Fitting a helical minibinder to a fungal NAD(P)-binding domain

A protein surface that mixes oily side chains with charges and exposed backbone poses a double problem. A binder must cover the nonpolar groups, yet any polar group it cuts off from water needs a new partner. The site considered here, on an NAD(P)-binding domain-containing protein from Sordariomycetes, is such a surface. All structures and outcomes below come from computational prediction, and none has been tested by experiment.

Target sequence: MPQIIAFLGASGGCGHAALVAALAAGHTCIALCRVPSKLDDLAAQYPETLIVKAGNAHNVADVVPCLVHDGSLVHAISFSIGNKPDMQSMKFADPQVCQKGMKTLLEALATLRRDWALEGNPLVCAISTTGISNERDVPLLFVPFYRFVLATPHADKKVMEDILTASSERFVFVRPSLLVDGDSADKKIRIGVEDVRAGKLESKEVGYTISRDAVGRWIFHNLLDRAEQDSGYEGKAVTLTW

Starting binder sequence: GMSREEFKKLARELLRTEDDEEILFMLVRGFEETGDPLVAFIMNVFAFFDREEFREFLRKLLKK

Predicted starting complex, target first:
Amino acid sequence: MPQIIAFLGASGGCGHAALVAALAAGHTCIALCRVPSKLDDLAAQYPETLIVKAGNAHNVADVVPCLVHDGSLVHAISFSIGNKPDMQSMKFADPQVCQKGMKTLLEALATLRRDWALEGNPLVCAISTTGISNERDVPLLFVPFYRFVLATPHADKKVMEDILTASSERFVFVRPSLLVDGDSADKKIRIGVEDVRAGKLESKEVGYTISRDAVGRWIFHNLLDRAEQDSGYEGKAVTLTW
Amino acid sequence: GMSREEFKKLARELLRTEDDEEILFMLVRGFEETGDPLVAFIMNVFAFFDREEFREFLRKLLKK
């Protein structure tokens, strides 16, 4: 059954790979993009099923229209907002970009339900990271790298997770290991599972890297393609690594 | 820390390296050996930017 999927943060990275996969499968995709021209080629390829909306994911008024299609809430939301430091200073202009995006998404959903009386339970699929669990889920060799280089964006991702976990929304967190580019067709994805509401590690996988393409395809095939069905991962965080 | 000459040598080696995992291990080893803030800076670029942005950053460093 075709799904209607909203994408926040899909002009590149894992979110883009998930968007491409969803369009190829014939789903209707609504992508919020600060710079819509980044998606021009994809929109030309899928003119009937890709809807690009210009806007900022930190503006509720920009997010609200992305979550509705033909008078109903979307079936799923791919949340892949990430942070980049300024390349010259290595400072983050907003070290809270992910958690603010999640607050905005939840406010947009509340607005639609309260003010428009819309029904539906979209699955929120949020891209997070390894390195924020209470259990070590990164290779021991990489611990100093995660602690001293990645601390600021990881603290933001942790708060983003806490905000969504405390909500009444359906969710899955996807926690990839260190992201790389390249073809992943022949590499097996290993999956760790943590029940974030119970605070319980169900299974552990530790690895060095995974590609953005592998993560995006995994998210689509396992979570977005049949978002109305329980994947078995709802309420959980899944580590993805090679 | 690392001298400017050592830093440029590392940047050239990183530019010649195609495999992202190999680049990552070179950076981790470099940081473990030196603790140099400039290596941490390169690790941040590697972690947060795509590979062409990373390579362009390295090329700009070598021109200084």

The binder has 64 residues, so every residue numbered above 64 in this account belongs to the target. Binder helix 2 lies against target L141 and F142 and reaches the strand residues L178, V180 and T209. Helix 3 meets F145, V149 and the target loop from K84 to F92. Each mutant is made from the best design so far, called the template, and compared with it.

The first mutant carries F46H, in helix 3, where the phenylalanine only grazes target L178. Predicted affinity is essentially unchanged, and the template stays. The histidine makes glancing contact with L179, V180 and R212, which suggests that neither ring contributes much in this setting.

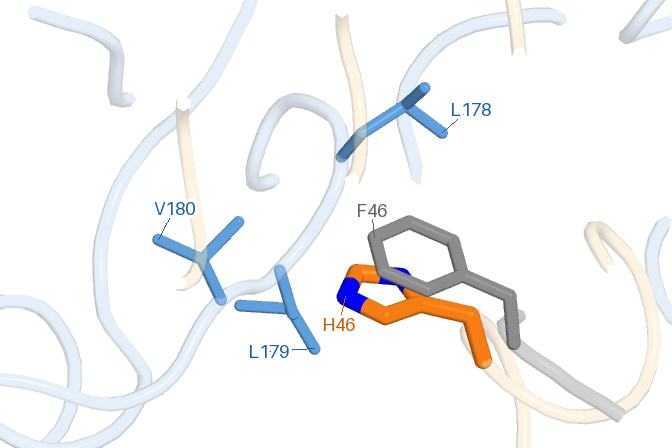
Binder swap F46H near target L178, L179 and V180, with the old side chain gray, the new one orange and target residues blue. Each close-up shows one of several predicted models, with close polar atoms joined by dashes; only those that persist from model to model count as bonds in the text.

F48Q replaces a helix 3 ring that rests against target P85, F92, L150 and P153. The mutant comes out ahead in the prediction and becomes the template. The glutamine lies against K84 and P85. Elsewhere, binder F31 and A40 reach V149 and L38 reaches M90, while N44 leaves M90. A slimmer, more polar side chain may let the helices settle better, even though the ring had good hydrophobic neighbors.

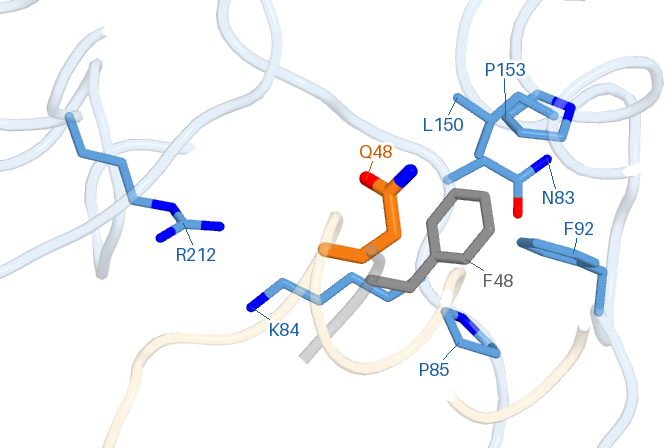
Binder swap F48Q among target K84, P85, F92, L150 and P153.

A40L enlarges a helix 3 alanine whose methyl group meets target V149. Predicted affinity is lower, so the alanine is kept. The leucine touches F92 as well as V149, and binder F41 and Q48 gain loop contacts, but N44 loses its hydrogen bond to the V149 backbone. The extra bulk probably disturbs the close approach of this helix.

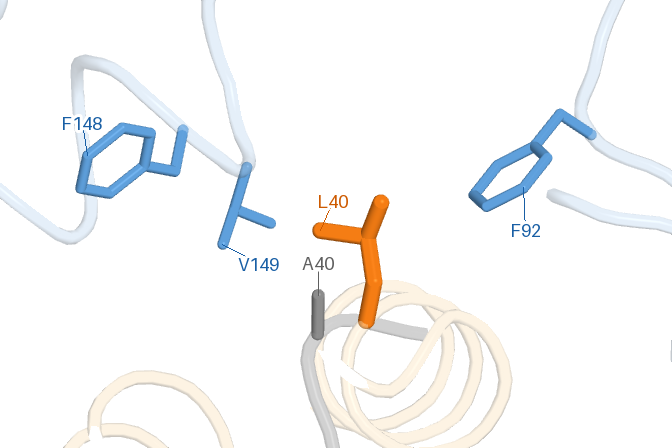
Binder swap A40L beside target F92, F148 and V149.

In helix 2, E32Y exchanges a glutamate that just brushes target L141. The result is a better predicted binder and the new template. The tyrosine lies against P144 and F145 and hydrogen bonds to the backbone of L141 and F145. An aromatic ring plausibly suits this nonpolar patch better than a carboxylate, which is costly to strip of water.

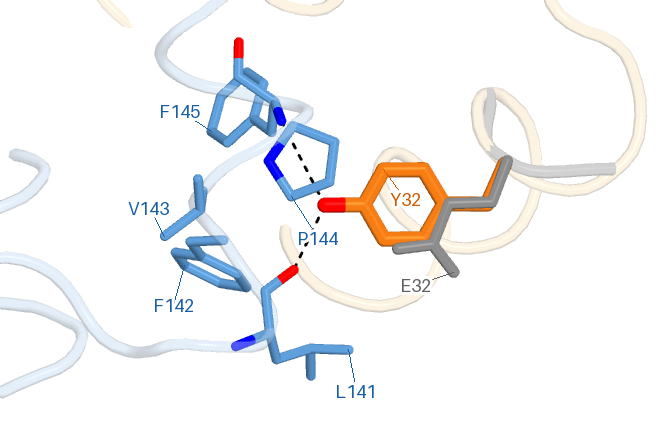
Binder swap E32Y with target L141 through F145.

D50G removes the side chain from a binder loop aspartate that sits near another negative charge, target D181. Predicted affinity rises, and the swap is carried forward. The glycine makes only faint contact with D181 and R212, while binder F46 now rests on L178. Relief of charge repulsion is the likely cause, although the backbone freedom of glycine may also help.

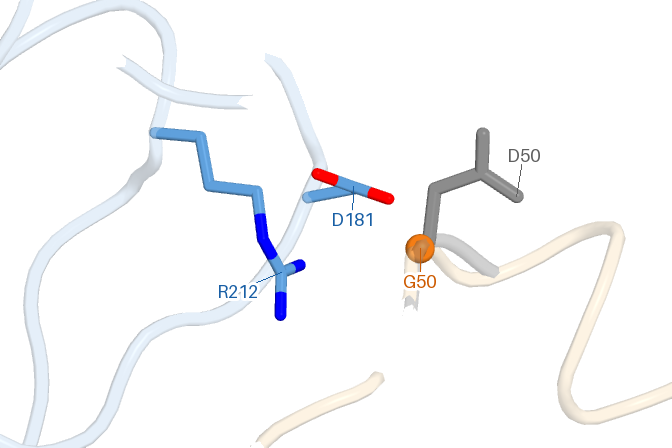
Binder swap D50G near target D181 and R212.

A40V puts a branched side chain in place of the alanine facing target V149. This mutant comes out behind in the prediction and is dropped. The valine still touches V149, but binder Y32 loses both its packing and its hydrogen bond with F145. As with leucine, added volume here seems to be paid for elsewhere in the interface.

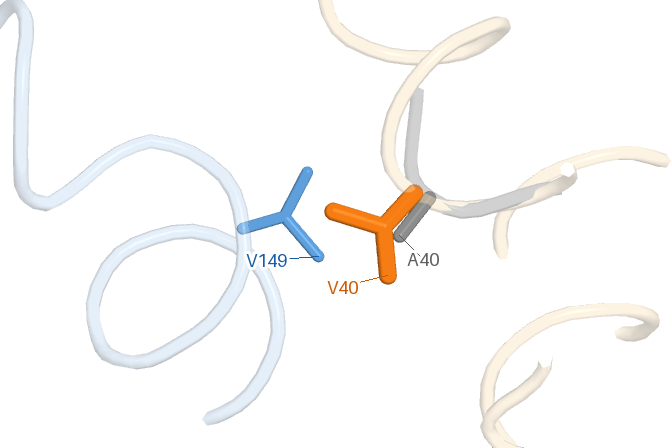
Binder swap A40V opposite target V149.

L38F alters a helix 3 leucine in contact with target M90. It gives a poorer predicted binder, and the leucine remains. The phenylalanine meets the same methionine and finds no new partner, while binder F46 loses L178 and V180. The larger ring may nudge the helix away from the target strand.

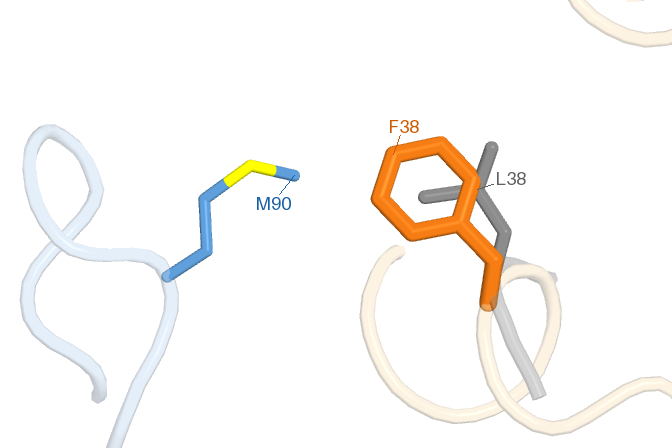
Binder swap L38F next to target M90.

M43L changes the helix 3 methionine that lies against target F145 and V149. Predicted affinity is higher, and this mutant becomes the template. The leucine has the same partners, and binder D20 gains contact with D181, so the contacts explain little. Leucine has fewer rotatable bonds than methionine and may give up less freedom on binding.

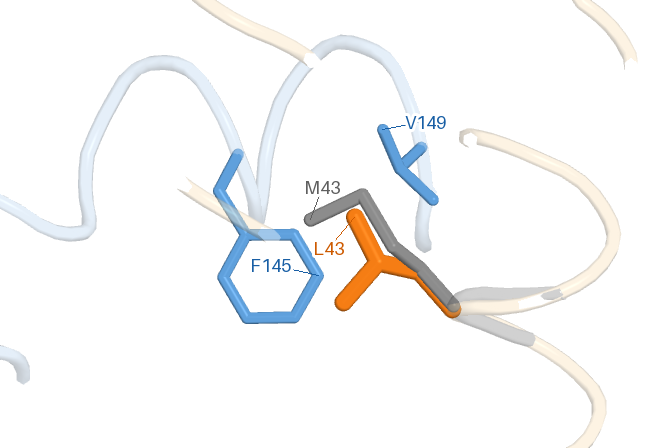
Binder swap M43L against target F145 and V149.

The next mutant is D20N+E21Y+V28M+A40T. In the template, D20 touches target V180 and D181 and hydrogen bonds to the D181 backbone, E21 hydrogen bonds to T209, V28 meets F142 and F145, and A40 meets V149. Predicted affinity is far lower, and none of the swaps is kept. N20 and Y21 preserve the hydrogen bonds, Y21 adds Y208, M28 adds L141, and T40 stays on V149. However, binder L24 loses F145, F25 loses F142, and Y32 loses its bond to the F145 backbone. That last loss echoes A40V and makes threonine a suspect, but the effects cannot be separated.

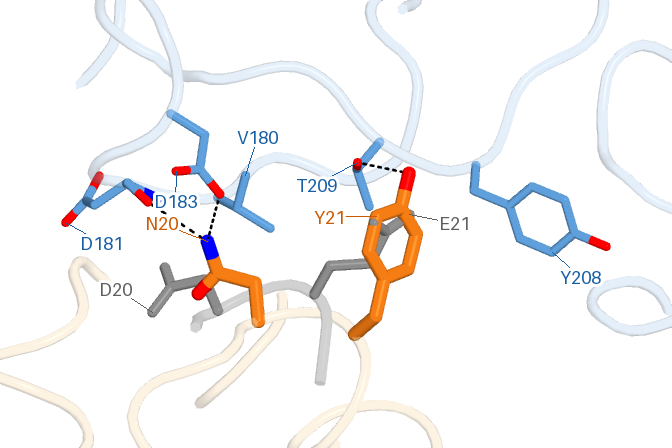
Binder swaps D20N and E21Y with target V180, D181, Y208 and T209.

Another combination is D20Q+L24Y+F31W+F49D. D20 again starts beside target V180 and D181, L24 touches F142, F145 and L178, and F31 touches F148 and V149. F49 lies on K84, P85 and M87, with a backbone hydrogen bond to R212. The mutant comes out ahead in the prediction, and all four swaps enter the template.

Q20 keeps the bond to the D181 backbone without bringing a like charge. Y24 lies along L178, L179, V180 and T209 and hydrogen bonds to the L179 backbone. W31 retains F148 and V149, while D49 touches P85 and forms a salt bridge with K84. Binder F46 loses its contacts with L178, V180 and R212. Better matching of charges and backbone groups probably outweighs that loss, though no single swap can be credited.

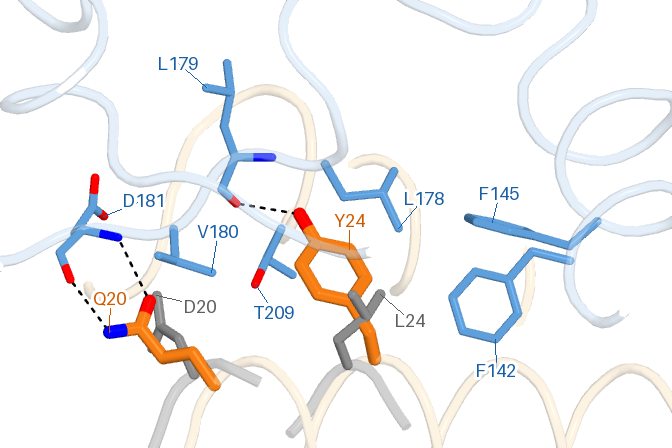
Binder swaps L24Y and D20Q with target F142, F145, L178 through D181 and T209.

V28I adds one carbon to the helix 2 valine that contacts target F142 and F145. The prediction places the mutant about level with the template, which keeps its valine. Isoleucine touches the same rings, and binder F25 loses L141. The position appears to tolerate the extra carbon without profiting from it.

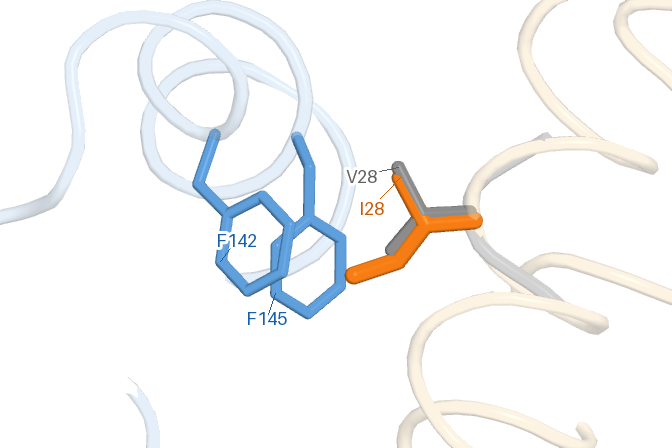
Binder swap V28I beside target F142 and F145.

Y24R+V45I+Q48R+D49E involves helices 2 and 3. Y24 lies along the target strand at L179, V45 touches P85 and M87, Q48 touches P85, F92 and P153, and D49 pairs with K84. This is a far poorer predicted binder, and the template stands. The mutant cannot be placed reliably on the target, so its contacts are unknown. Arginines in largely nonpolar surroundings are one possible cause.

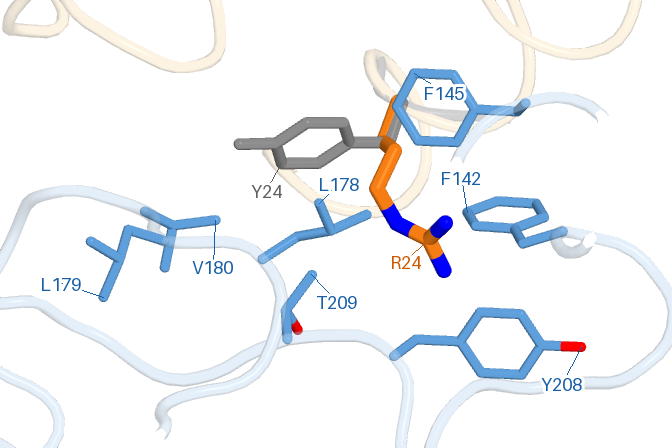
Binder swap Y24R, laid onto the template's pose, near target F142, F145, L178, L179, V180 and T209.

In E21W+N44D+A47L+F57L, the outgoing E21 touches target Y208 and hydrogen bonds to T209, and N44 touches F92 and bonds to the V149 backbone. The backbone of A47 bonds to R212, and F57 in helix 4 meets M87. The mutant falls far behind in the prediction and is discarded. The binder shifts on the target, with W21 against L178, V180 and T209, D44 bonded to N83, L47 against L150 and L178, and L57 against P85 and M87. Binder F25 loses L141 and F142. An aspartate side chain cannot donate a hydrogen bond as asparagine does, which may contribute, but so may the added bulk at 21 and 47.

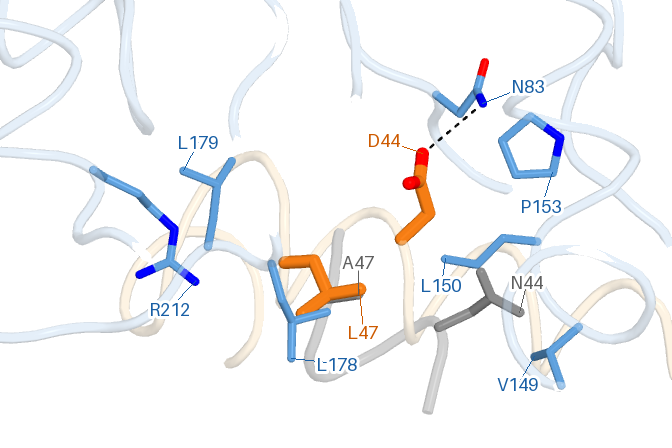
Binder swaps N44D and A47L among target N83, V149, L150, P153, L178 and R212.

Y32F removes the hydroxyl from the tyrosine that touches target P144 and F145 and bonds to the backbone of L141 and F145. Predicted affinity hardly moves, and the tyrosine stays. The phenylalanine keeps only P144, which binder W31 now also reaches. The earlier gain from E32Y therefore probably owes more to the ring, or to removal of the charge, than to the hydrogen bonds.

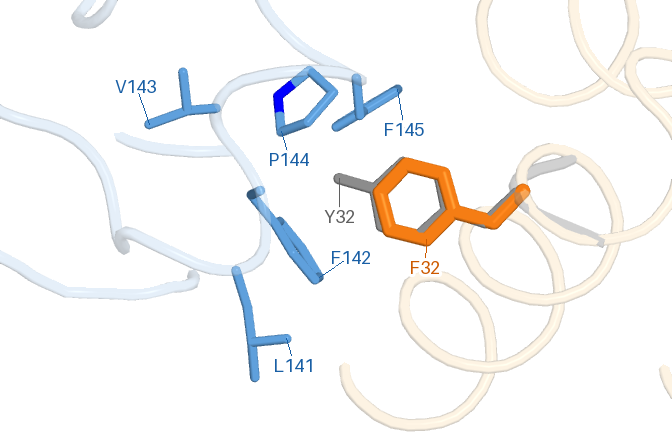
Binder swap Y32F with target L141 through F145.

Q20W replaces the glutamine that touches target V180 and D181 and hydrogen bonds to the D181 backbone. With lower predicted affinity, the mutant is set aside. Tryptophan touches the same residues but makes no such bond, and binder Q48 loses F92. A larger surface apparently does not compensate for the missing polar partner.

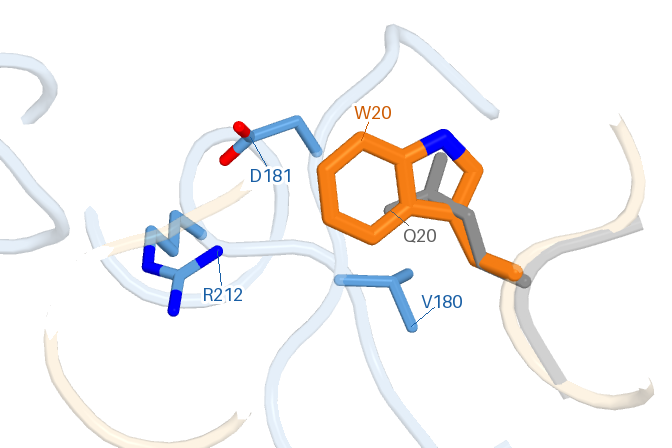
Binder swap Q20W near target V180, D181 and R212.

Q20F puts a benzene ring in place of the same glutamine at target V180 and D181. It comes out behind the template in the prediction, and glutamine is retained. The packing survives, the backbone hydrogen bond does not, and binder D49 loses P85. Both aromatic swaps thus suggest that this bond matters.

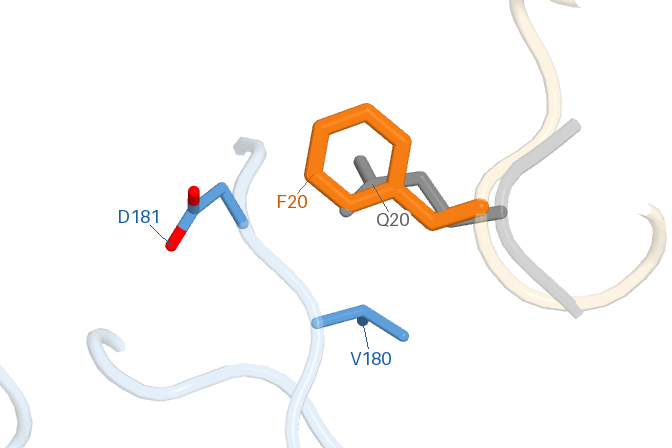
Binder swap Q20F near target V180 and D181.

The best design overall carries D20Q+L24Y+F31W+E32Y+M43L+F48Q+F49D+D50G. Its predicted affinity is far higher than that of the starting binder, and its interface is modelled with confidence.

Final binder sequence: GMSREEFKKLARELLRTEDQEEIYFMLVRGWYETGDPLVAFILNVFAQDGREEFREFLRKLLKK

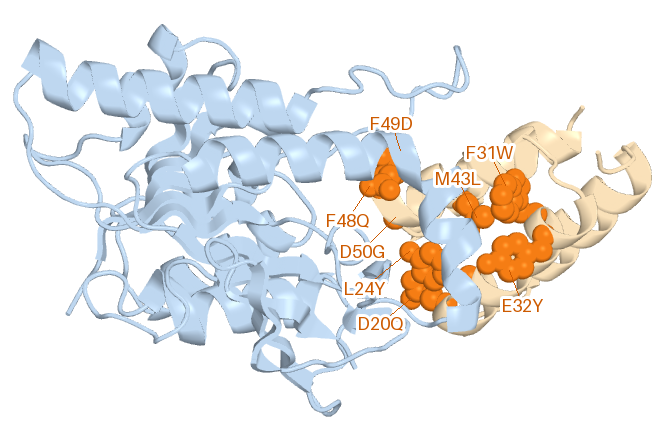
The final complex, with the target pale blue, the binder pale orange and side chains that differ from the start as orange spheres.

Against this target, the predictions favor a hydrophobic center with well-matched polar edges. Aromatic rings at binder positions 25, 31 and 32, together with aliphatic V28 and L43, cover the target stretch from L141 to V149. Binder L38, F41, V45 and F57 provide nonpolar contact with the loop bearing P85, M87 and M90, while position 48 does better with glutamine than with phenylalanine. Position 20 appears to need a hydrogen-bonding partner for the D181 backbone. The favored design also pairs E21 with T209, Y24 with the L179 backbone, N44 with the V149 backbone and D49 with K84, although their separate contributions are untested.

The predictions disfavor side chains larger than alanine at 40, aromatic rings at 20, phenylalanine at 38 and an aspartate at 50 beside target D181. Added bulk seems useful only where it leaves the neighboring contacts in place.